Q: What chemical problem does this site pose for a binder?

A: It asks for two things at once. The target is an acyl carrier protein from Burkholderia, and the surface in question is mostly strand edge and strand face, where oily valines and isoleucine sit among arginines, lysine and acids. A binder has to cover the oily part while giving the charged groups suitable partners. Every structure and every outcome discussed here is the output of a structure prediction model, not a laboratory measurement.

Q: The binder is a nanobody, numbered straight along the chain rather than by an antibody scheme. Here is the target: MADSSSTRLDALDIDAVVRRLQQHSGDIVFEQRVSIPEADVLCCRYKGERFNVKFDLDYGVFVDRVGELSDEDIAEIVGWLTAV
And here is the starting nanobody: EVQLLESGGGLVQPGGSLRLSCAASGRTSSINAMGWFRQAPGKGREFVATIGLSSGSTYYGDSVKGRFTISRDNSKNTAYLQMNSLRAEDTAVYYCAADESDTYFDPLNIDRYYWGQGTQVTVSS

This is the structural model for those sequences.
């Protein structure tokens, strides 16, 4: 299930996503990992704008838009996080 | 525009106790939950405890349940964390947090949480 502010990813483990964020550190700033009762959240920034990668225990992995990122920006982020 | 100020951290022996305080100032009528997270060196920031400011309902992380107690004094805009039976694995910087939503610490609202500066708790023999 997706809405306009959240984009679902294929099931990926959190350590793999952290490694991919770090591989794109010239573009993406990985700021903090926060564990909350319902999810782990990777707090990130692209083009100065905030986004999160949320790892929900039951529902999977999502890229959540926070700042003023366009759909194209989100597609770029998703491409980097899911690339083979 | 809420500011959170922690106090009460320090060095304590295993089995000991500490009481942390977090005083909120600014637009405090807008916050609905206060709580504590902690961050050990090289780790992410993990949830410890929360209390609803209107309801008084509490929720604890599994690793601290039964040992830690969160409470509040709404007249002082202050939350407290009583930490008993402390263990080495409780060593961390403890951060006070506040959330404006009517649900405590919703992951979708993480960017709107207010955070304190942190207070160090060290449990060492």
């Amino acid at each position: 299930m997706a809405d306009s502010s959240s984009t679902r990813l294929d099931a990926l483990d959190i350590d793999a996503v952290v490694r991919r964020l770090q591989q794109h550190s010239g573009d993406i700033v990985f700021e903090q990992r926060v564990s909350i009762p319902e999810a782990d959240v990777l707090c990130c920034r692209y083009k100065g704008e905030r986004f999160n990668v949320k790892f929900d225990l039951d529902y999977g992995v999502f890229v959540d838009r926070v700042g003023e990122l366009s759909d194209e920006d989100i597609a770029e982020i998703v491409g980097w996080l899911t690339a083979v | 525009e809420v500011q959170l100020l922690e106090s009460g951290g320090g060095l304590v022996q295993p089995g000991g106790s500490l009481r942390l305080s977090c005083a909120a100032s600014g637009r405090t009528s807008s916050i609905n939950a206060m709580g504590w997270f902690r961050q050990a060196p090289g780790k992410g920031r993990e949830f410890v405890a929360t209390i609803g400011l209107s309801s008084g309902s509490t929720y604890y992380g599994d690793s601290v349940k039964g040992r830690f107690t969160i409470s509040r004094d709404n007249s002082k805009n202050t939350a407290y964390l009583q930490m008993n039976s402390l263990r080495a694995e409780d060593t961390a910087v403890y951060y006070c947090a506040a959330d404006e939503s009517d649900t405590y610490f919703d992951p979708l609202n993480i960017d709107r949480y207010y955070w304190g500066q942190g207070t160090q708790v060290t449990v060492s023999s």
How does it sit on the site at the outset?

A: In the model, its framework lies along the target's strand: binder Arg45 and Phe47 pair backbone to backbone with target Ser35, and Arg45 also with target Arg33. The third loop does much of the rest. Binder Pro107, Ile110 and Tyr113 touch oily residues such as target Ile36, while binder Asp111 forms a salt bridge with target Arg50 and a hydrogen bond to target Asn52. This design is the first incumbent, the best so far.

Q: The first round makes three substitutions: tyrosine 59 to tryptophan in the second loop, and proline 107 to leucine and tyrosine 113 to phenylalanine in the third. What happens?

A: A predicted gain, so all three carry forward. Pro107 touches target Ile36 and Ala39; Leu107 spreads over Val34, Ser35, Ile36, Ala39, Asp40 and Val41, and its backbone hydrogen-bonds to Lys54. Leucine's longer oily side chain probably helps it reach more of this patch. Residues 59 and 113 lose their contacts with target Pro37 and Ile36, however, and the three effects can't be separated.

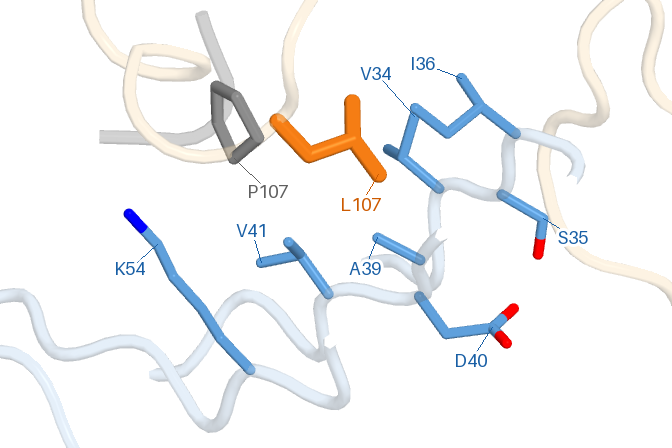
Proline 107 to leucine, with the old side chain in gray, the new one in orange and target residues including Val34, Ile36, Ala39, Val41 and Lys54 in blue. Throughout, dashed lines are the polar contacts of just the one model drawn; the description keeps to bonds found in a majority of the models.

Q: Next, tryptophan 59 goes back to tyrosine, leucine 107 becomes valine and isoleucine 110 becomes leucine. Does the incumbent hold?

A: It does, because the trio brings a large predicted loss. Tyr59 regains target Pro37, and Leu110 still covers target Val34 and Val41 as Ile110 did. Val107 keeps only Ile36, Ala39 and Val41, without the backbone bond to Lys54. Valine's shorter side chain may account for that narrower reach, but the contacts don't explain so large a drop.

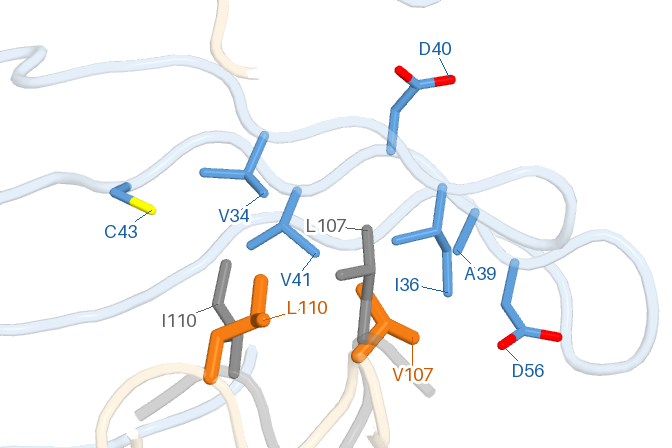
Leucine 107 to valine and isoleucine 110 to leucine, shown with target Val34, Ile36, Ala39, Val41 and Cys43.

Q: From the same incumbent, leucine 107 returns to proline, leucine 108 becomes aspartate and phenylalanine 113 becomes tryptophan. Better or worse?

A: A predicted gain, and this trio becomes the incumbent. Pro107 has a smaller footprint than Leu107, on target Ile36, Glu38 and Ala39. Leu108 had a backbone hydrogen bond to target Lys54 and contact with Phe62; Asp108 instead forms a salt bridge with Lys54, a plausible benefit of opposite charges, though it also lies near the like-charged Asp64. Trp113 makes slight contact with Val34 and Ile36, where Phe113 had none. Credit stays shared.

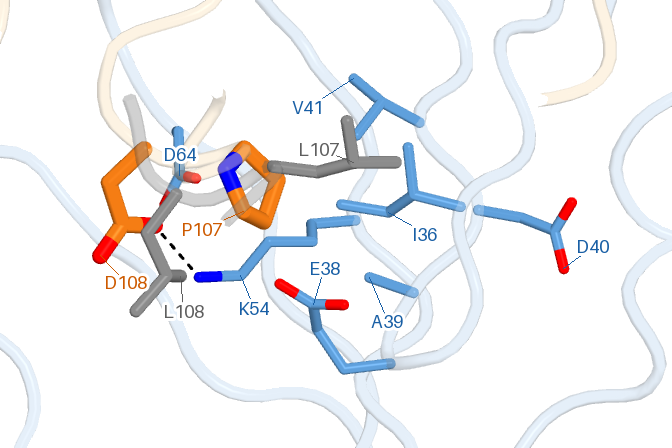
Leucine 107 to proline and leucine 108 to aspartate, shown with target Ile36, Glu38, Ala39, Lys54 and Asp64.

Q: Three more in the third loop: aspartate 108 to serine, isoleucine 110 to leucine and aspartate 111 to threonine. What does the model say?

A: A large predicted loss; the incumbent stays. The model no longer places the binder dependably, so there are no new contacts to read. What is at stake is clearer: Asp108's bridge to target Lys54, Ile110's cover of Val34 and Val41, and Asp111's bond to Asn52, contact with Val66 and bridge to Arg50. Uncharged threonine can't supply that last bridge, which may be part of the trouble.

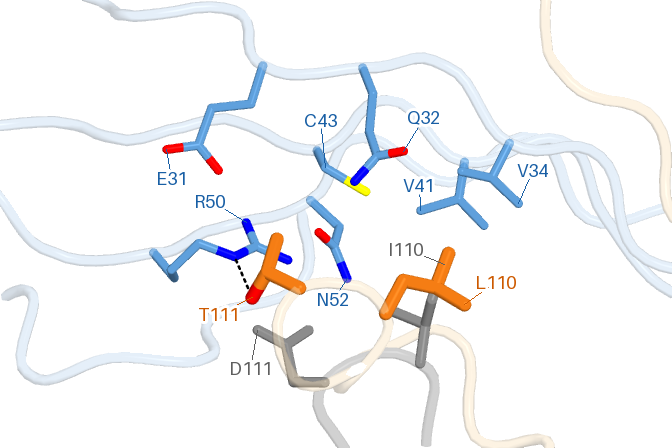
Isoleucine 110 to leucine and aspartate 111 to threonine, shown with target Val34, Val41, Cys43, Arg50 and Asn52.

Q: Now a single substitution, tryptophan 113 to isoleucine. Does an oily but non-aromatic side chain serve?

A: Not as well: a predicted loss, plain rather than large. Trp113's light contact with target Val34 and Ile36 disappears, and Ile113 makes no steady contact of its own. The likely reason is size, since isoleucine is much smaller than tryptophan. As nothing else changes, the loss belongs to this position.

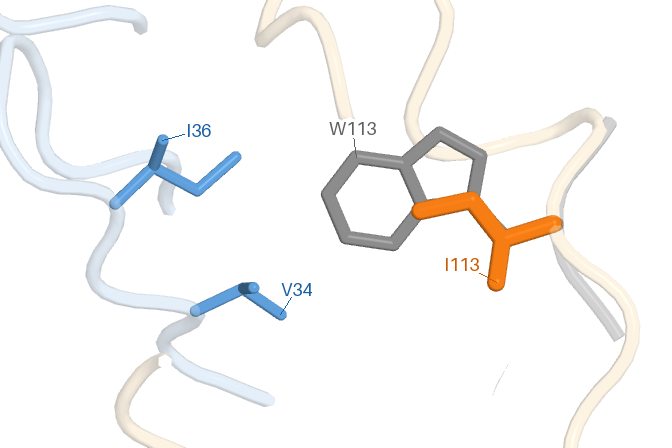
Tryptophan 113 to isoleucine, shown with target Val34 and Ile36.

Q: With Trp113 kept, phenylalanine 105 becomes alanine, proline 107 becomes glutamine and isoleucine 110 becomes valine. How does that fare?

A: Poorly, with a large predicted loss. Ala105 keeps a faint touch on target Ile36 but loses the one on Glu38. Gln107 swaps oily contact with Ile36 and Ala39 for hydrogen bonds, one from its backbone to Lys54 and another to Asp56. Val110 still meets Val41 but not Val34. Less oily cover is a reasonable suspect, though the round can't say which change matters most.

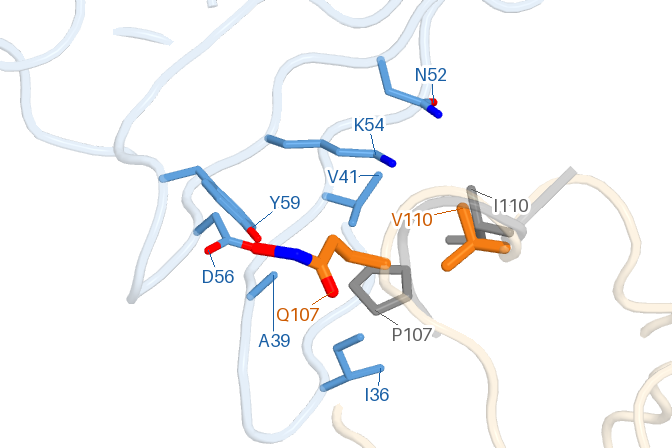
Proline 107 to glutamine and isoleucine 110 to valine, shown with target Ile36, Ala39, Val41, Lys54 and Asp56.

Q: Another trio on the incumbent: phenylalanine 105 to aspartate, aspartate 108 to glutamine and aspartate 111 to proline. The outcome?

A: Again a large predicted loss, with no dependable placement for the changed loop. The incumbent's Phe105 only grazes target Ile36 and Glu38, while Asp108 pairs with Lys54 and Asp111 with Arg50. Proline has no charge to offer Arg50, a likely weakness, but three substitutions share the blame.

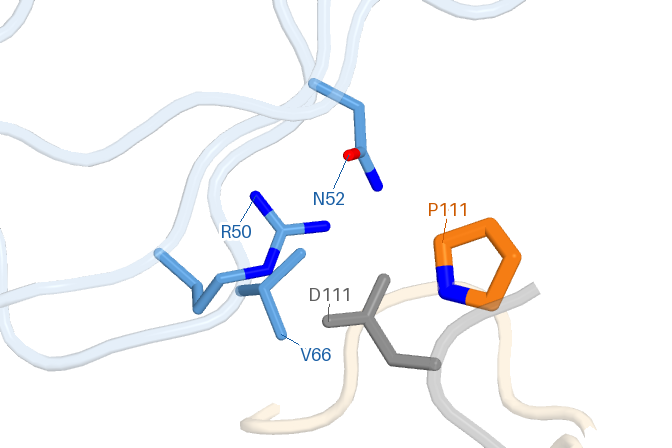
Aspartate 111 to proline, with the variant laid onto the earlier design's pose beside target Arg50, Asn52 and Val66.

Q: What about aspartate 108 to asparagine, isoleucine 110 to leucine and tryptophan 113 to lysine?

A: The incumbent survives this one too, as the model predicts a large loss and gives no reliable placement. The positions involved had met target Lys54, the Val34 and Val41 pair, and the edge of Val34 and Ile36 respectively. Lysine puts a positive charge where tryptophan had oily neighbors, which may be unfavorable. The separate contributions stay unknown.

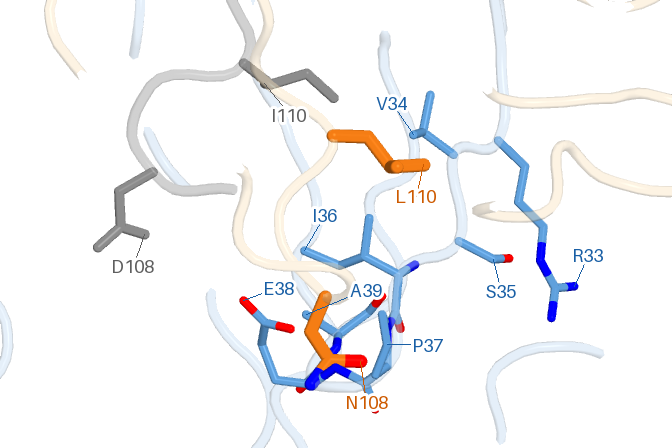
Aspartate 108 to asparagine and isoleucine 110 to leucine, with the variant laid onto the earlier design's pose beside target Val34, Ser35, Ile36 and Ala39.

Q: Suppose the acid moves over by one: proline 107 to aspartate and aspartate 108 to tryptophan, together with isoleucine 110 to glutamine.

A: That gives a large predicted loss, and the binding pose is no longer settled. In the incumbent, Pro107 rests on target Ile36, Glu38 and Ala39, Asp108 bridges to Lys54, and Ile110 covers Val34 and Val41. Glutamine is polar and poorly suited to that valine pair, which may contribute. The round doesn't test the shifted acid by itself.

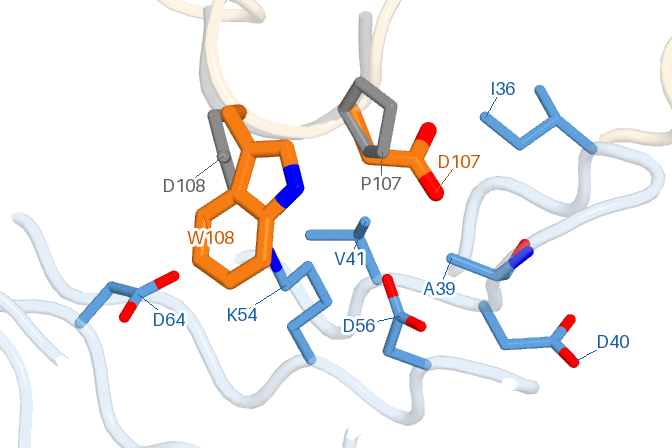
Proline 107 to aspartate and aspartate 108 to tryptophan, with the variant laid onto the earlier design's pose beside target Ile36, Ala39, Lys54 and Asp64.

Q: One substitution now falls in the first loop, asparagine 32 to lysine, alongside aspartate 108 to serine and isoleucine 110 to leucine. Any better?

A: No, a large predicted loss, though this time the contacts can be read. Residue 32 has no steady target contact before or after. Ser108 gives up the bridge to target Lys54 for a hydrogen bond to Asp64 and contact with Val66. Leu110 leaves Val34 and Val41 for Cys43. Leucine's different branching may fit the valine pair less well here, but the round doesn't isolate it.

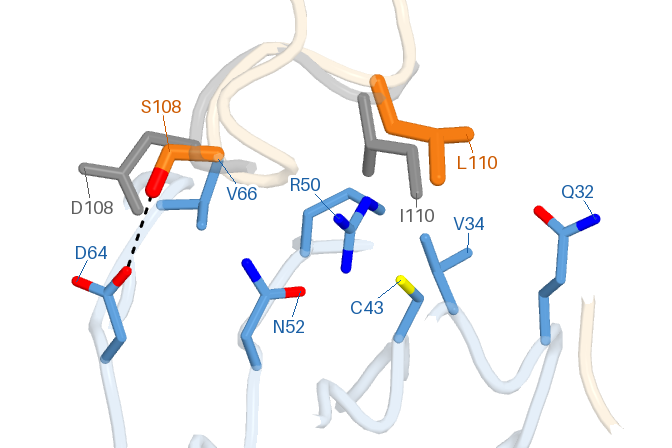
Aspartate 108 to serine and isoleucine 110 to leucine, with the old binder laid onto the new pose beside target Val34, Cys43, Asp64 and Val66.

Q: Then take position 110 alone: isoleucine 110 to valine. Does so small a trim matter?

A: It does, with a plain predicted loss. Ile110 covers target Val34 and Val41; Val110 touches Cys43 instead. Valine is one carbon shorter, so it probably fills the oily spot less fully. This round pins a cost on position 110 itself.

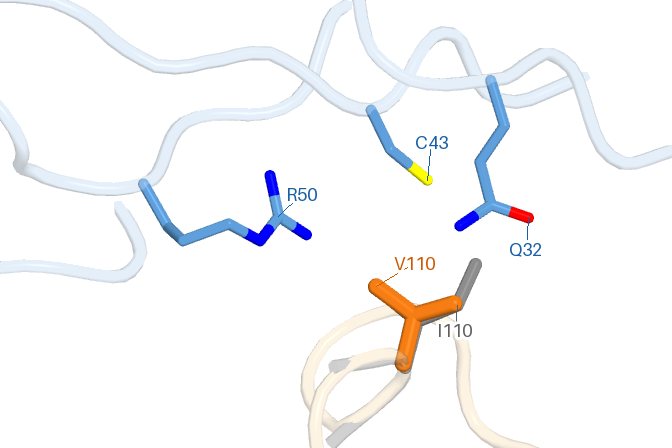
Isoleucine 110 to valine, with the old binder laid onto the new pose beside target Gln32, Cys43 and Arg50.

Q: And going larger there: isoleucine 110 to phenylalanine, with aspartate 111 to valine and tryptophan 113 to leucine?

A: A large predicted loss, and the model can't settle where the loop goes. The incumbent's contacts at stake are Ile110 on target Val34 and Val41, Asp111 with Arg50, Asn52 and Val66, and Trp113 near Val34 and Ile36. Valine at 111 can't answer Arg50's charge, a probable handicap. Whether phenylalanine 110 would be tolerated alone remains open.

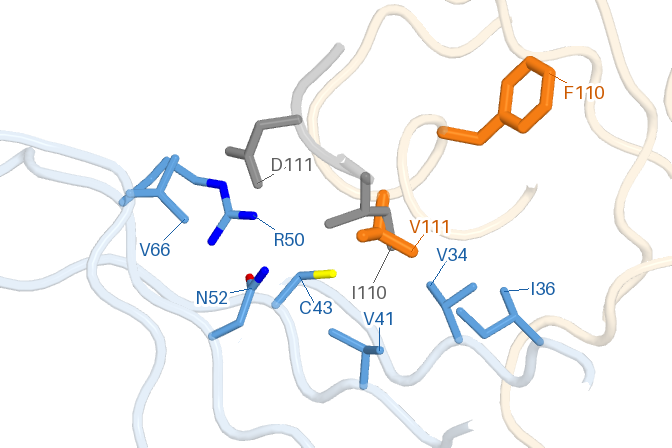
Isoleucine 110 to phenylalanine and aspartate 111 to valine, shown with target Val34, Val41, Arg50, Asn52 and Val66.

Q: Leucine returns at 107 in place of proline, with aspartate 108 to glutamine and isoleucine 110 to methionine. Does it help this time?

A: No; the model predicts a large loss. It offers no trustworthy pose, so what becomes of Pro107's contacts with target Ile36, Glu38 and Ala39, Asp108's bridge to Lys54 and Ile110's hold on Val34 and Val41 can't be read. Leucine 107 belonged to an earlier gaining set, so it isn't ruled out in every setting. The contacts don't explain this result.

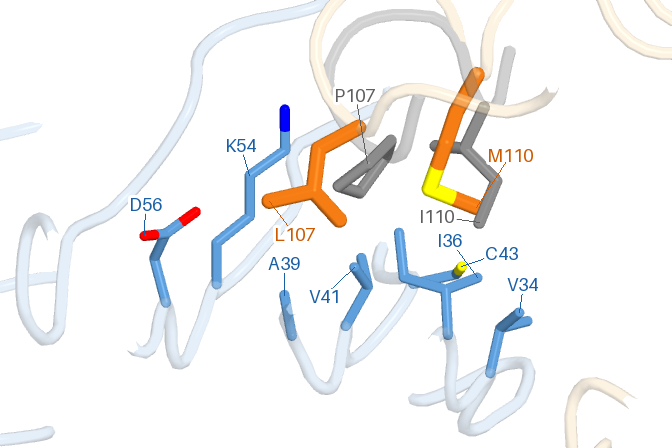
Proline 107 to leucine and isoleucine 110 to methionine, shown with target Val34, Ile36, Ala39, Val41 and Lys54.

Q: A single charge reversal: aspartate 111 to arginine. What follows?

A: A large predicted loss from this one substitution. Asp111 has a salt bridge with target Arg50, a hydrogen bond to Asn52 and contact with Val66; with Arg111 the model finds no dependable pose. Arginine would bring positive charge toward positive charge, so repulsion is the likely reason.

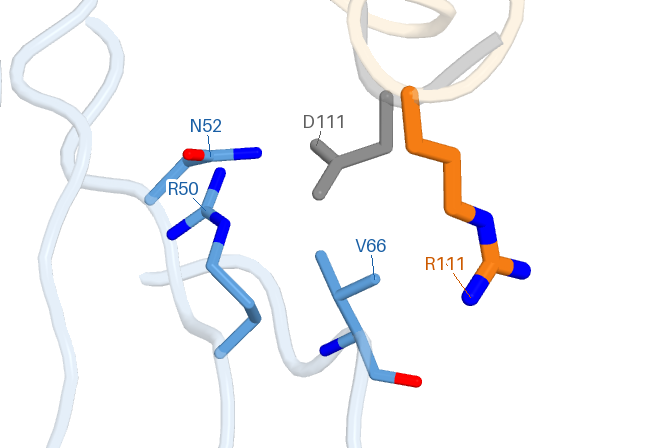
Aspartate 111 to arginine, with the variant laid onto the earlier design's pose beside target Arg50, Asn52 and Val66.

Q: The other acid, alone: aspartate 108 to histidine. Does it behave the same way?

A: No, the prediction is essentially unchanged, and the incumbent keeps Asp108. His108 replaces the salt bridge to target Lys54 with a hydrogen bond to the same lysine, and binder Gln39 gains a hydrogen bond to target Gln32. Keeping a polar link to Lys54 may be enough to break even.

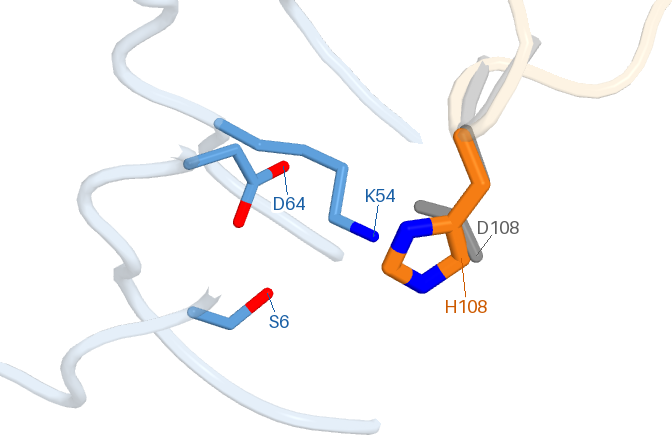
Aspartate 108 to histidine, shown with target Ser6, Lys54 and Asp64.

Q: Back to the first loop, with alanine 33 to serine. Can a residue away from the target matter?

A: Apparently so: a predicted gain, and Ser33 joins the incumbent. Neither Ala33 nor Ser33 has steady contact with the target. Elsewhere, binder Gln39 now hydrogen-bonds to target Gln32 and binder Tyr104 rests on target Glu38. An indirect effect is possible, but the contacts don't show how serine would cause it.

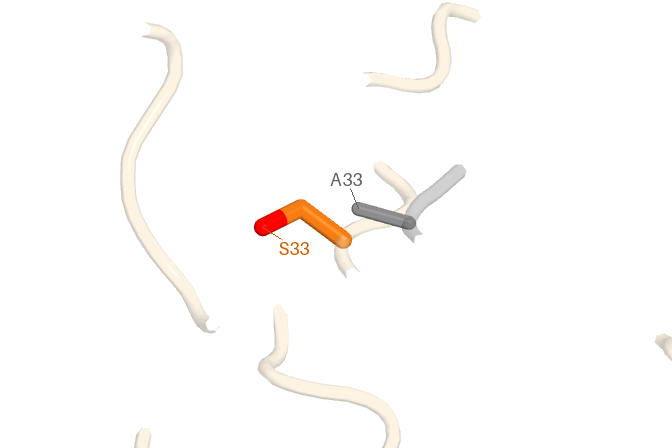
Alanine 33 to serine in the binder's first loop, with no target residue close enough to be drawn.

Q: On that new incumbent, tyrosine 104 becomes alanine, proline 107 becomes isoleucine and aspartate 111 becomes glycine. The verdict?

A: A large predicted loss, with the loop's placement left uncertain. The incumbent has Tyr104 on target Glu38, Pro107 on Ile36, Ala39 and Lys54, and Asp111 on Arg50, Asn52 and Val66. Glycine has no side chain with which to meet Arg50, a likely contributor. The costs at 104 and 107 can't be separated from it.

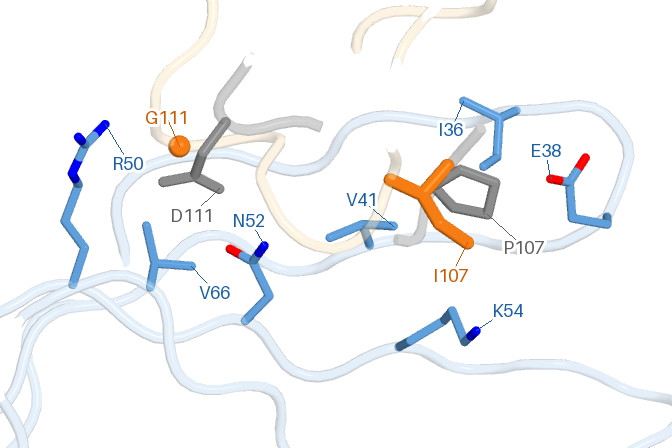
Proline 107 to isoleucine and aspartate 111 to glycine, shown with target Ile36, Glu38, Arg50, Asn52 and Val66.

Q: And aspartate 111 to tyrosine by itself, a side chain that is polar at its tip but uncharged?

A: Another large predicted loss. Tyr111 keeps the contact with target Val66 but not the salt bridge with Arg50 or the hydrogen bond to Asn52, and binder Gln39 loses its bond to target Gln32. The missing negative charge is the simplest explanation.

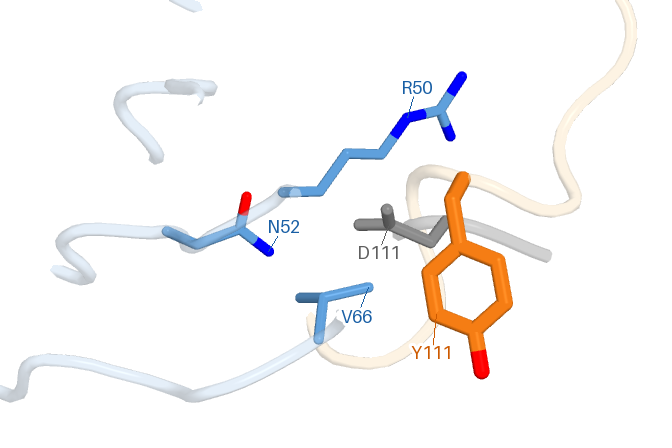
Aspartate 111 to tyrosine, shown with target Arg50, Asn52 and Val66.

Q: Which design stands at the end?

A: The one carrying Ser33, Trp59, Asp108 and Trp113, with Pro107, Ile110 and Asp111 as they were at the start. It has a large predicted gain over the starting nanobody. Its sequence: EVQLLESGGGLVQPGGSLRLSCAASGRTSSINSMGWFRQAPGKGREFVATIGLSSGSTWYGDSVKGRFTISRDNSKNTAYLQMNSLRAEDTAVYYCAADESDTYFDPDNIDRWYWGQGTQVTVSS

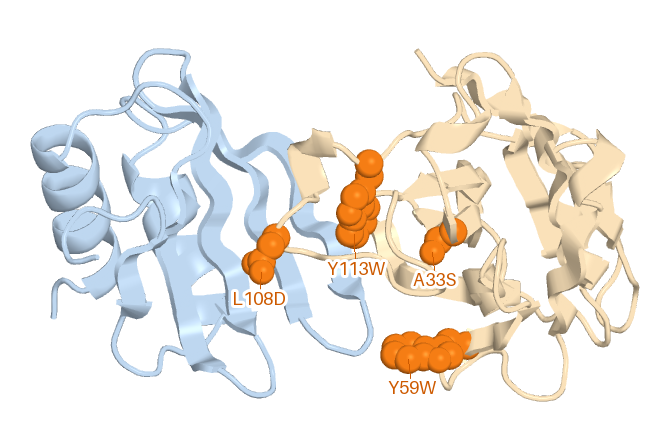
The whole final complex, with the target in pale blue, the binder in pale orange and the side chains that differ from the start as orange spheres.

Q: So what does this target want from a binder?

A: Above all, the predictions favor an acid at binder position 111, facing target Arg50 and Asn52. Arginine and tyrosine each bring a large loss there alone, and every other replacement sits in a losing set. Next comes isoleucine at 110, over target Val34 and Val41: valine alone costs something, while leucine, phenylalanine, methionine and glutamine appear only in losing combinations, so their own effects are less certain.

At 113, tryptophan is favored over isoleucine, consistent with a broad aromatic side chain near Val34 and Ile36. At 108, a polar partner for target Lys54 seems to suffice, since aspartate and histidine come out level; other choices were tested only in groups. Proline at 107 suits the final setting, but leucine also appeared in one gaining set, so that preference is softer. The framework supports all this by pairing with the target strand at Arg33 and Ser35.

Serine at 33 is favored for reasons the contacts don't reveal, and tryptophan 59 has no proven merit of its own. The main things to avoid are losing the negative charge opposite Arg50 and trimming the oily side chain over the valines. Whether any of these designs binds in reality remains unknown.